Client: The target is an OmpA family protein from Planctomycetota: MRQQLSDVTKQLAKVSEEKATTEKQVKTMNASMQRQGRVSISPNSSVRAKLPDIELQGIDVRRDGDVVRIVLPADNLFDPNAAMLRPEATNYLSQVVAEVQRVYPNQRIGVEAHTDRNPTSLAGYRNAHELSVAWAVAVYNHLTTQTRLQPGQLTVAGHGSNYPAYSNASPGGAQRNRRVELVVYPERPGV

The starting nanobody, numbered sequentially along its chain, is: QVQLVESGGALVQPGGSLRLSCAASGFTISTAAMRWYRQAPGKEREWVAGMILTVGATSYEDSVKGRFTISRDDARNTVYLQMNSLKPEDTAVYYCNVLQGRNYWGQGTQVTVSS

Predicted complex (target, then binder):
Amino acid sequence: MRQQLSDVTKQLAKVSEEKATTEKQVKTMNASMQRQGRVSISPNSSVRAKLPDIELQGIDVRRDGDVVRIVLPADNLFDPNAAMLRPEATNYLSQVVAEVQRVYPNQRIGVEAHTDRNPTSLAGYRNAHELSVAWAVAVYNHLTTQTRLQPGQLTVAGHGSNYPAYSNASPGGAQRNRRVELVVYPERPGV
Amino acid sequence: QVQLVESGGALVQPGGSLRLSCAASGFTISTAAMRWYRQAPGKEREWVAGMILTVGATSYEDSVKGRFTISRDDARNTVYLQMNSLKPEDTAVYYCNVLQGRNYWGQGTQVTVSS
């Protein structure tokens, strides 16, 4: 008991010293920034700028920290038996991407697909991860061939069922978890 | 429970018009992807038209483009297929479809185009 109290006291002293050092460093940096306030008042490319808002009628758009997530229901894009885009999905994607590209002309964009917890069909794939990767690739192929989005600004990911966005206990929540997200990052492509 | 009920099928002359209705219940159509299919005697069911209602995006099979128009009435939770310039080859049972986790189908409505 006395040894544990001694150990905690030593650790508290160490943490307190580290805090004081950090606070001094912050004060020094703040004073330096005040002297250069004219120069740093309008930072440009090195500061992670807040992404502008986007309005897409009838489409779920979420802010998630510094990224914007545009949620496209998989049921609008694919039949359960296949990972090929439905005919009407091409016009749907083109309309969405036209607005995305207008608002975010030079951003890195992730094409990230998700299944629900218990997909009713794996479309001949071995598991939910493979299915979700196939969905993301199908959307990616459409974006790079039928829109002005460039391969160099796009990434592709399939997450299986690991990241539900809607409560599985809510009505239709599991169905809404079947989705492809266009994830807009504050970073520019290639840098 | 998701249900789809088609209506409006009839016997019409070549060159005539019909409007089919698909009344939906158990879900709200405004966020759905709704389709029309048809099945002629001795043939496989074929896709005719689709709409993704969130943005109003439509697509049509080549043989019906310019003649058929899919539309909606959100207040009645109903999708329509306006069929103009009907031809004998349009004779079929017409089915409404929605994907809500799985495919749901109506019972179909018969369209017959003959002189």
């Amino acid at each position: 008991m006395r040894q544990q109290l001694s150990d905690v006291t030593k650790q508290l002293a160490k943490v307190s010293e580290e805090k004081a050092t950090t606070e001094k460093q912050v004060k020094t940096m703040n004073a330096s920034m005040q002297r250069q306030g004219r120069v740093s008042i309008s930072p440009n490319s090195s500061v992670r700028a807040k992404l502008p808002d986007i309005e897409l009628q009838g489409i779920d758009v979420r802010r998630d920290g510094d990224v914007v997530r545009i949620v496209l229901p998989a049921d609008n894009l694919f039949d359960p038996n296949a990972a090929m885009l439905r005919p009407e999905a091409t016009n749907y994607l083109s309309q969405v991407v036209a607005e995305v590209q207008r608002v975010y002309p030079n951003q890195r964009i992730g094409v990230e697909a998700h299944t629900d917890r218990n997909p009713t069909s794996l479309a001949g794939y071995r598991n939910a991860h493979e299915l979700s990767v196939a969905w993301a690739v199908a959307v990616y192929n459409h974006l790079t061939t039928q829109t002005r989005l460039q391969p160099g600004q796009l990434t592709v990911a399939g997450h299986g069922s690991n990241y539900p966005a809607y409560s599985n206990a809510s009505p239709g929540g599991a169905q809404r978890n079947r989705r492809v997200e266009l994830v807009v990052y504050p970073e520019r492509p290639g840098v | 429970q998701v249900q789809l009920v088609e209506s409006g099928g009839a016997l019409v002359q070549p060159g005539g018009s019909l409007r089919l209705s698909c009344a939906a219940s158990g879900f709200t159509i405004s966020t759905a992807a709704m389709r029309w299919y048809r099945q002629a005697p001795g043939k496989e069911r074929e896709w005719v038209a689709g709409m993704i209602l969130t943005v109003g995006a439509t697509s049509y099979e080549d043989s019906v483009k310019g003649r058929f128009t899919i539309s909606r009435d959100d207040a009645r939770n109903t999708v329509y297929l306006q069929m103009n310039s009907l031809k004998p080859e349009d004779t079929a049972v017409y089915y409404c479809n929605v994907l809500q986790g799985r495919n749901y189908w109506g019972q179909g409505t018969q369209v017959t185009v003959s002189s």

Consultant: None of these binders has been made or tested, so every structure and outcome is a prediction.

Client: The first round changes the binder's Arg35 to Ile, in CDR1. What happens?

Consultant: Predicted affinity decreases sharply. Arg35 forms salt bridges with the target's Asp79 and Glu88, and lies against the target's Arg86 despite their like charge. With Ile, the model cannot place the binder reliably. A short, uncharged side chain probably has nothing to offer those acids.

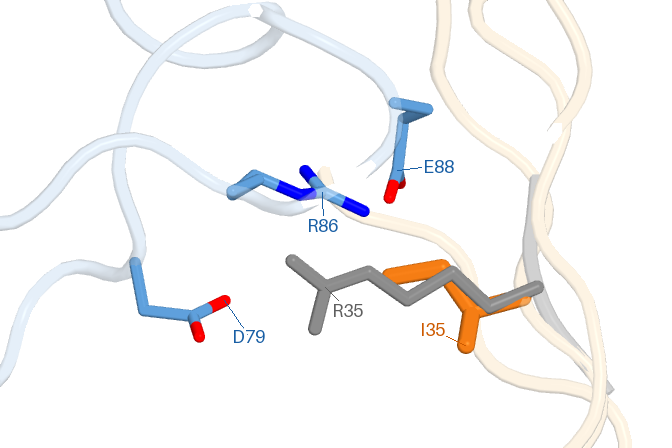
Arg35 to Ile, overlaid on the earlier pose, with the old side chain gray, the new one orange and the target's Asp79, Arg86 and Glu88 blue. Each close-up shows one of several predicted models, with close polar atoms joined by dashes; some don't hold up in repeat predictions, and the text doesn't count them.

Client: What about Leu99 to Glu, in CDR3?

Consultant: It underperforms in silico. Leu99 rests against the target's Asp75 and Pro80, whereas the Glu variant has no dependable binding pose. The likely problem is that a greasy contact gives way to a negative charge beside an aspartate.

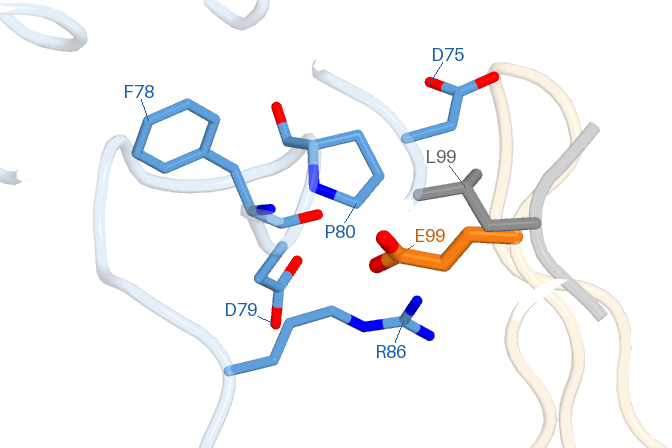
Leu99 to Glu, with the target's Asp75, Asp79 and Pro80.

Client: And Asn103 to Tyr, further along that loop?

Consultant: Predicted affinity increases, and this becomes the reference. Asn103 only grazes the target's Pro80. Tyr packs against it and hydrogen bonds to the target's Asp79, a natural pairing for a ring tipped with a hydroxyl. Elsewhere, the binder's Thr31 and Thr54 gain contact with the target's Gly58 and Ile59, respectively.

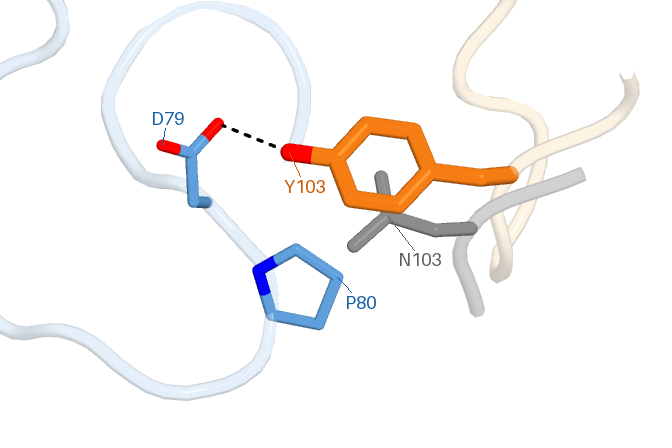
Asn103 to Tyr, with the target's Asp79 and Pro80.

Client: With Tyr103 in place, how does Gly101 to Asn fare, also in CDR3?

Consultant: It is inferior to the reference by the score. Gly101 makes a backbone hydrogen bond to the target's Asp75. Asn instead bonds to the target's Thr120 through its backbone, and to Arg178. The binder's Val55 gains contact with the target's Ile59, while Thr31 leaves the target's Gly58. The new bonds apparently do not repay the rearrangement.

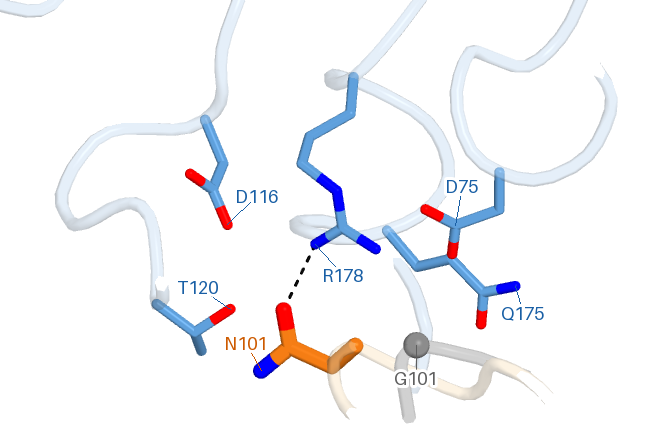
Gly101 to Asn, with the target's Asp75, Thr120 and Arg178.

Client: And Gly101 to Tyr?

Consultant: This variant is also less likely to bind, by the model. Tyr keeps the backbone bond to the target's Asp75, adds a hydrogen bond to Asp116, and packs against Asp116, Thr120, Ala174, Gln175 and Arg178. The binder's Thr31 again loses the target's Gly58. Such extensive contact does not explain a decline; perhaps the loop needs a backbone shape that comes most easily to glycine.

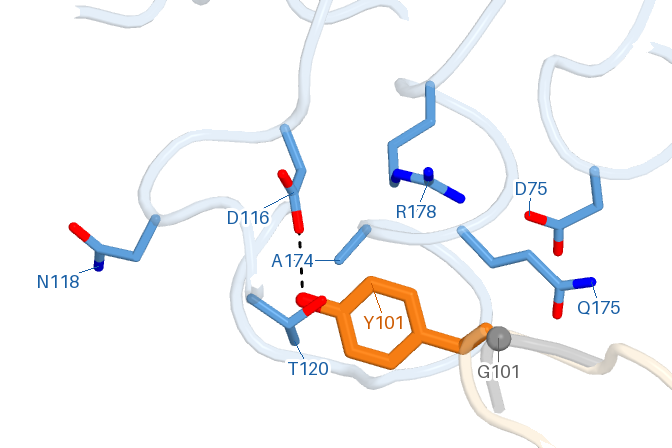
Gly101 to Tyr, with the target's Asp75, Asp116, Gln175 and Arg178.

Client: In CDR2, what does Ile52 to Val do?

Consultant: The edit is predicted to be very harmful. Both side chains sit against the target's Asn76, Glu88 and Tyr92, so the contacts alone do not account for it. Val is one carbon smaller and may fill that space less snugly.

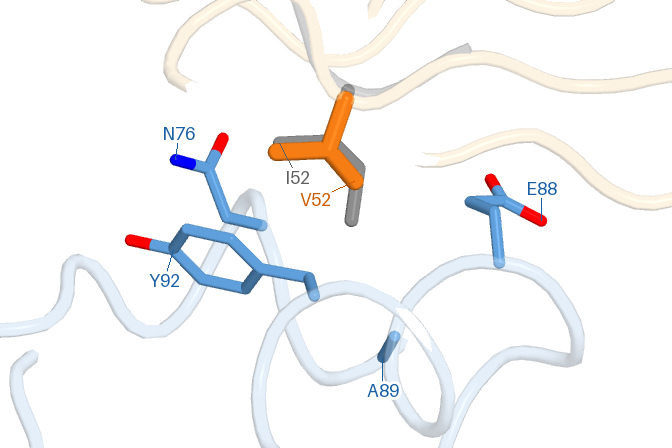
Ile52 to Val, with the target's Asn76, Glu88, Ala89 and Tyr92.

Client: How about Thr58 to Trp, in the same loop?

Consultant: It underperforms badly in silico. The backbone of the binder's Thr58 hydrogen bonds to the target's Asn91, but with Trp no convincing complex emerges. That bond needs no particular side chain, so I suspect the bulky ring disturbs how the loop sits.

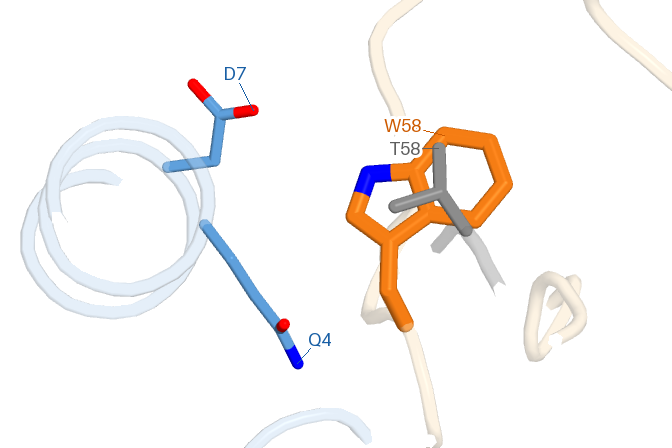
Thr58 to Trp, with the target's Gln4 and Asp7.

Client: Next door, Ala57 to Leu?

Consultant: It is predicted to be harmless, with no real gain, so the reference keeps Ala. Leu packs against the target's Asn91 and Tyr92, just as Ala does. The binder's Tyr37 gains a hydrogen bond to the target's Arg86, and Val55 reaches the target's Gly58 and Ile59. However, the binder's Thr31 loses its Gly58 contact, and Arg35 loses its salt bridge to Asp79 and its packing on Glu88. These shifts may roughly cancel.

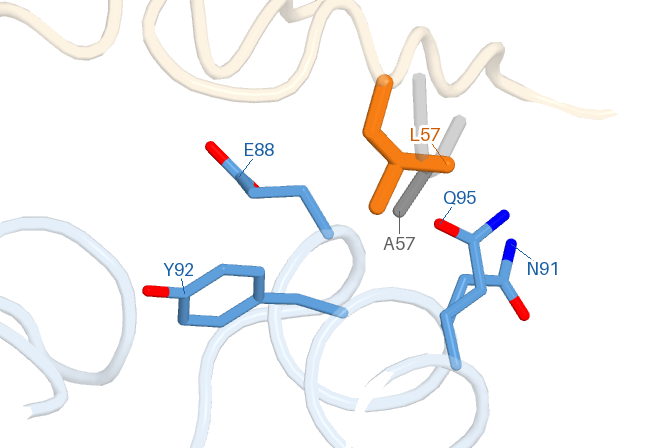
Ala57 to Leu, with the target's Asn91 and Tyr92.

Client: What comes of Thr54 to Leu, also in CDR2?

Consultant: Predicted affinity decreases steeply. Thr54 nestles against the target's Gly58, Ile59 and Tyr92, and the Leu variant finds no trustworthy pose. The patch is largely nonpolar, so shape is the likelier trouble: Leu is longer and branches farther from the backbone.

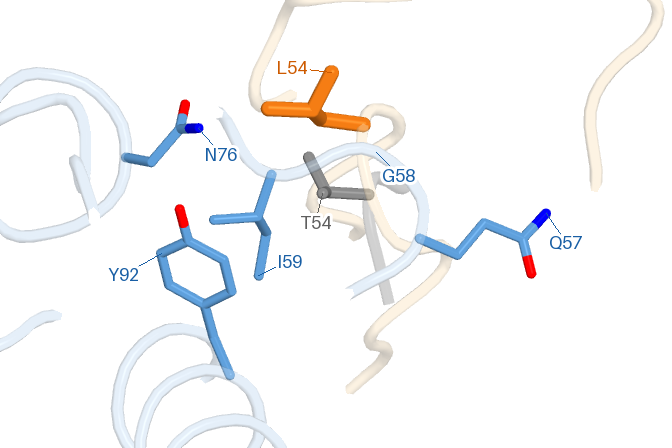
Thr54 to Leu, with the target's Gly58, Ile59 and Tyr92.

Client: And Ile52 to His?

Consultant: By the model, the binder is far less likely to bind. Ile's packing against the target's Asn76, Glu88 and Tyr92 gives way to an uncertain pose. A flat, polar ring is probably a poor substitute there. Together with the Val result, this suggests a site that is particular about Ile's size and shape.

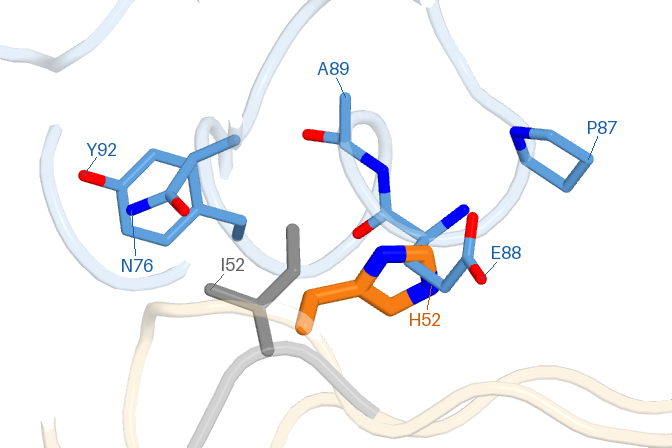
Ile52 to His, overlaid on the earlier pose, with the target's Asn76, Glu88 and Tyr92.

Client: What does Gly56 to Ser do in CDR2?

Consultant: It outperforms the reference in silico and is carried forward. Gly56 just brushes the target's Gln95, and Ser makes no consistent contact with the target, so the interface does not explain the gain. Ser might steady the loop, being less flexible than Gly.

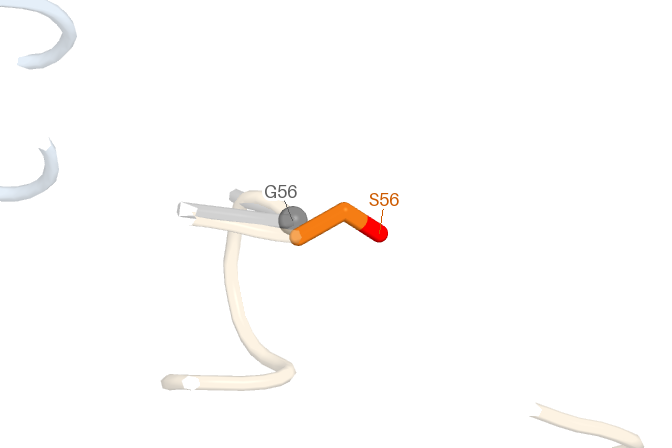
Gly56 to Ser, with no target residue near enough to be drawn.

Client: On the design with Tyr103 and Ser56, what about Thr54 to Val?

Consultant: It is superior by the score and becomes the reference. Val keeps Thr's contacts with the target's Gly58, Ile59 and Tyr92. It has nearly the same shape, with a methyl replacing the hydroxyl, which plausibly suits this nonpolar patch without Leu's extra length. The binder's Val55 also gains a backbone hydrogen bond to the target's Gln95, while Ile52 loses contact with the target's Ala89.

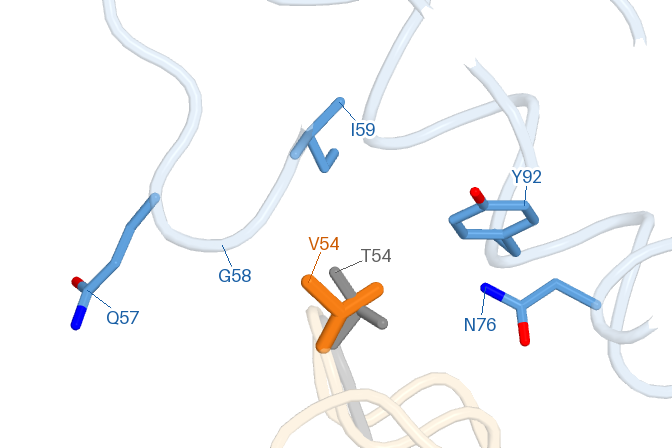
Thr54 to Val, with the target's Gly58, Ile59 and Tyr92.

Client: How does Thr58 to Met compare?

Consultant: Predicted affinity is essentially unchanged, and Thr stays. In this reference, the binder's Thr58 only skims the target's Asn91, and Met does likewise. The position seems to accept a flexible side chain, though not the rigid bulk of Trp.

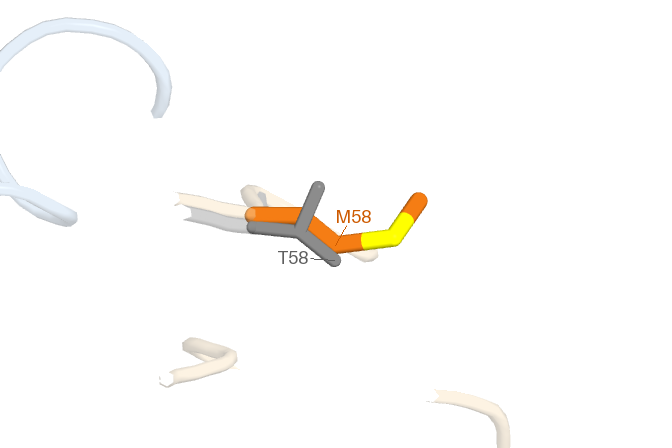
Thr58 to Met, with no target residue within drawing range.

Client: And Val54 to Ser?

Consultant: That is predicted to be severely harmful. Ser still touches the target's Gly58 but lets go of Ile59 and Tyr92. The binder's Arg35 loses its salt bridge to Asp79, and Val55 its backbone bond to Gln95. In exchange, Val55 meets the target's Ile59 and the binder's Thr58 regains its backbone bond to Asn91. Ser appears too small and polar for a spot that Val fills.

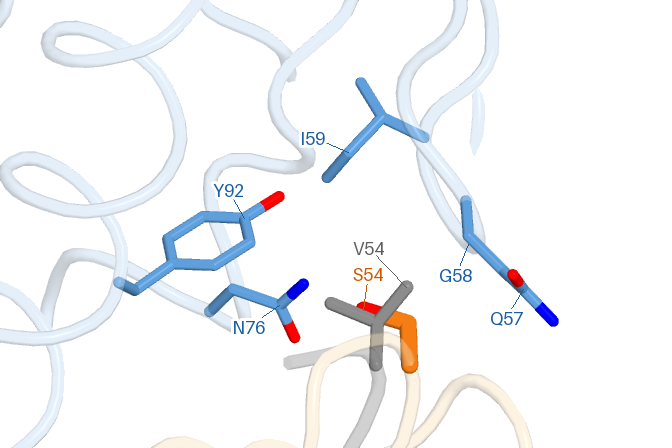
Val54 to Ser, with the target's Gly58, Ile59 and Tyr92.

Client: What happens with Ala57 to Gly?

Consultant: It is far inferior by the score. Ala's methyl lies against the target's Asn91 and Tyr92, and without it the binder's placement becomes unreliable. Gly may both remove useful packing and loosen the loop.

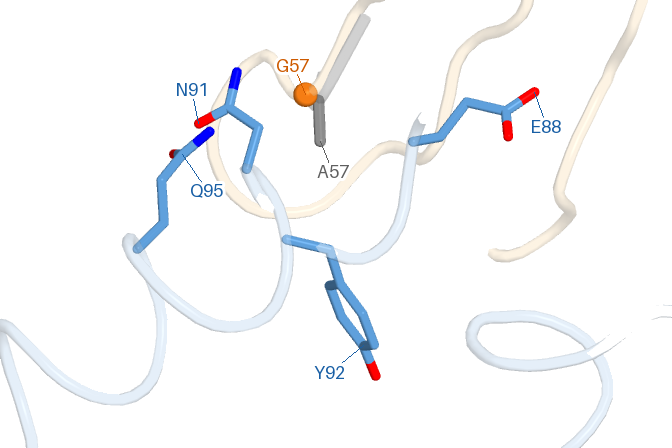
Ala57 to Gly, overlaid on the earlier pose, with the target's Asn91 and Tyr92.

Client: And Ala57 to His?

Consultant: Here too, predicted affinity decreases greatly. The model offers no credible pose to replace Ala's fit against the target's Asn91 and Tyr92. Since Leu is tolerated in an earlier reference, size alone is unlikely to be the cause. The site seems to prefer an aliphatic side chain to a polar ring.

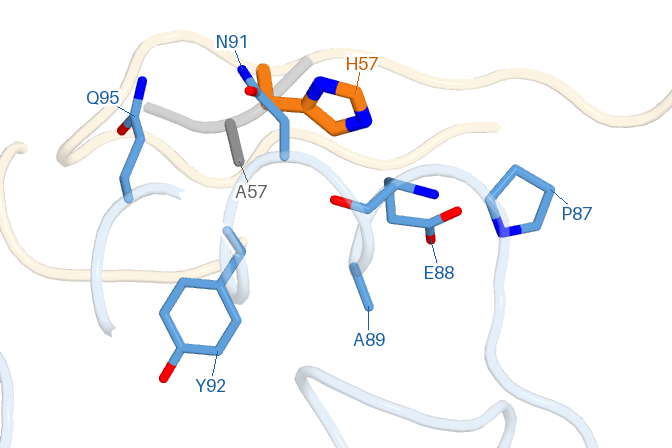
Ala57 to His, with the target's Glu88, Asn91, Tyr92 and Gln95.

Client: Back in CDR3, Gly101 to Pro?

Consultant: The variant heavily underperforms in silico. The backbone hydrogen bond to the target's Asp75 disappears, leaving Pro resting on the target's Gln175. Pro has no amide hydrogen to donate and restricts the backbone. As Tyr keeps that bond and still falls short, glycine's conformational freedom probably matters as well.

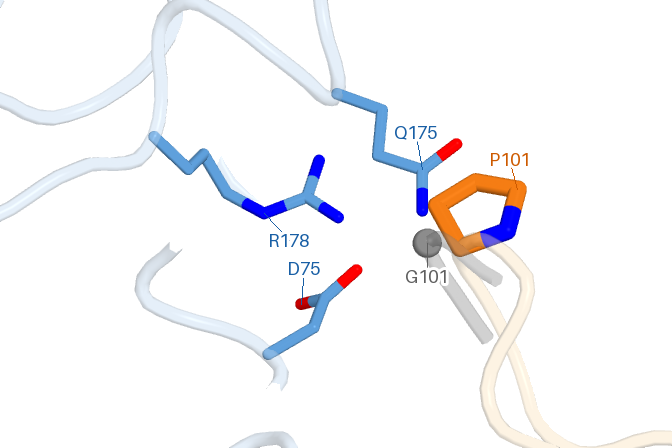
Gly101 to Pro, with the target's Asp75, Gln175 and Arg178.

Client: And Arg35 to Leu, in CDR1?

Consultant: The model finds it much less likely to bind. Arg35 bridges the target's Asp79 and Glu88 and packs against Arg86 and Glu88, while Leu yields no settled pose. This echoes Ile and suggests that hydrophobic bulk cannot replace a long, positive side chain here.

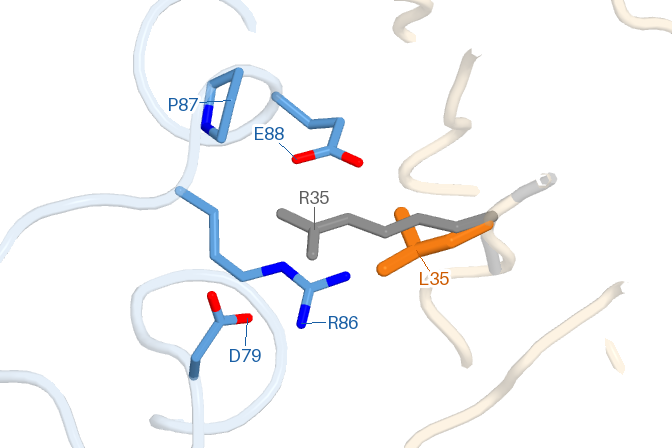
Arg35 to Leu, overlaid on the earlier pose, with the target's Asp79, Arg86 and Glu88.

Client: Which design comes out best overall?

Consultant: The one combining Asn103 to Tyr, Gly56 to Ser and Thr54 to Val. It far outperforms the start in silico, and its interface is modelled with confidence.

Its sequence is: QVQLVESGGALVQPGGSLRLSCAASGFTISTAAMRWYRQAPGKEREWVAGMILVVSATSYEDSVKGRFTISRDDARNTVYLQMNSLKPEDTAVYYCNVLQGRYYWGQGTQVTVSS

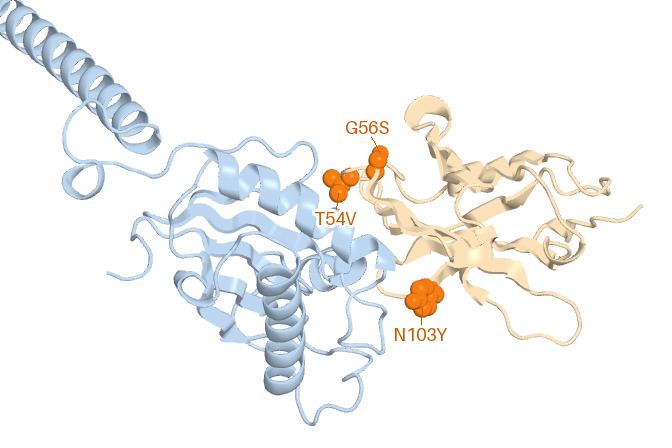
The final complex, with the target pale blue, the binder pale orange and the side chains that differ from the start as orange spheres.

Client: So what does this target want from a binder?

Consultant: The predictions favor Arg at binder position 35, pairing with the target's Asp79 and Glu88, and Tyr103, which bonds to Asp79 and covers Pro80. Nearby, they favor nonpolar Leu99 against the target's Asp75 and Pro80, and Gly101 with its backbone bonded to Asp75.

Around the target's Tyr92, they favor closely fitted aliphatic side chains on the binder: Ile at 52, Val at 54, and Ala or Leu at 57. Ser is preferred to Gly at 56, for reasons the contacts leave open. The binder's Trp47 and Ser59 pack against the target's Pro87, and Val55 bonds to Gln95 through its backbone, but no round probes their preferences.

On the binder, the predictions argue against hydrophobic replacements at 35, an acid at 99, and Asn, Tyr or Pro at 101. They also disfavor Val or His at 52, Leu or Ser at 54, Gly or His at 57, and Trp at 58. Overall, they favor matching charge and precise fit over simply adding contacts.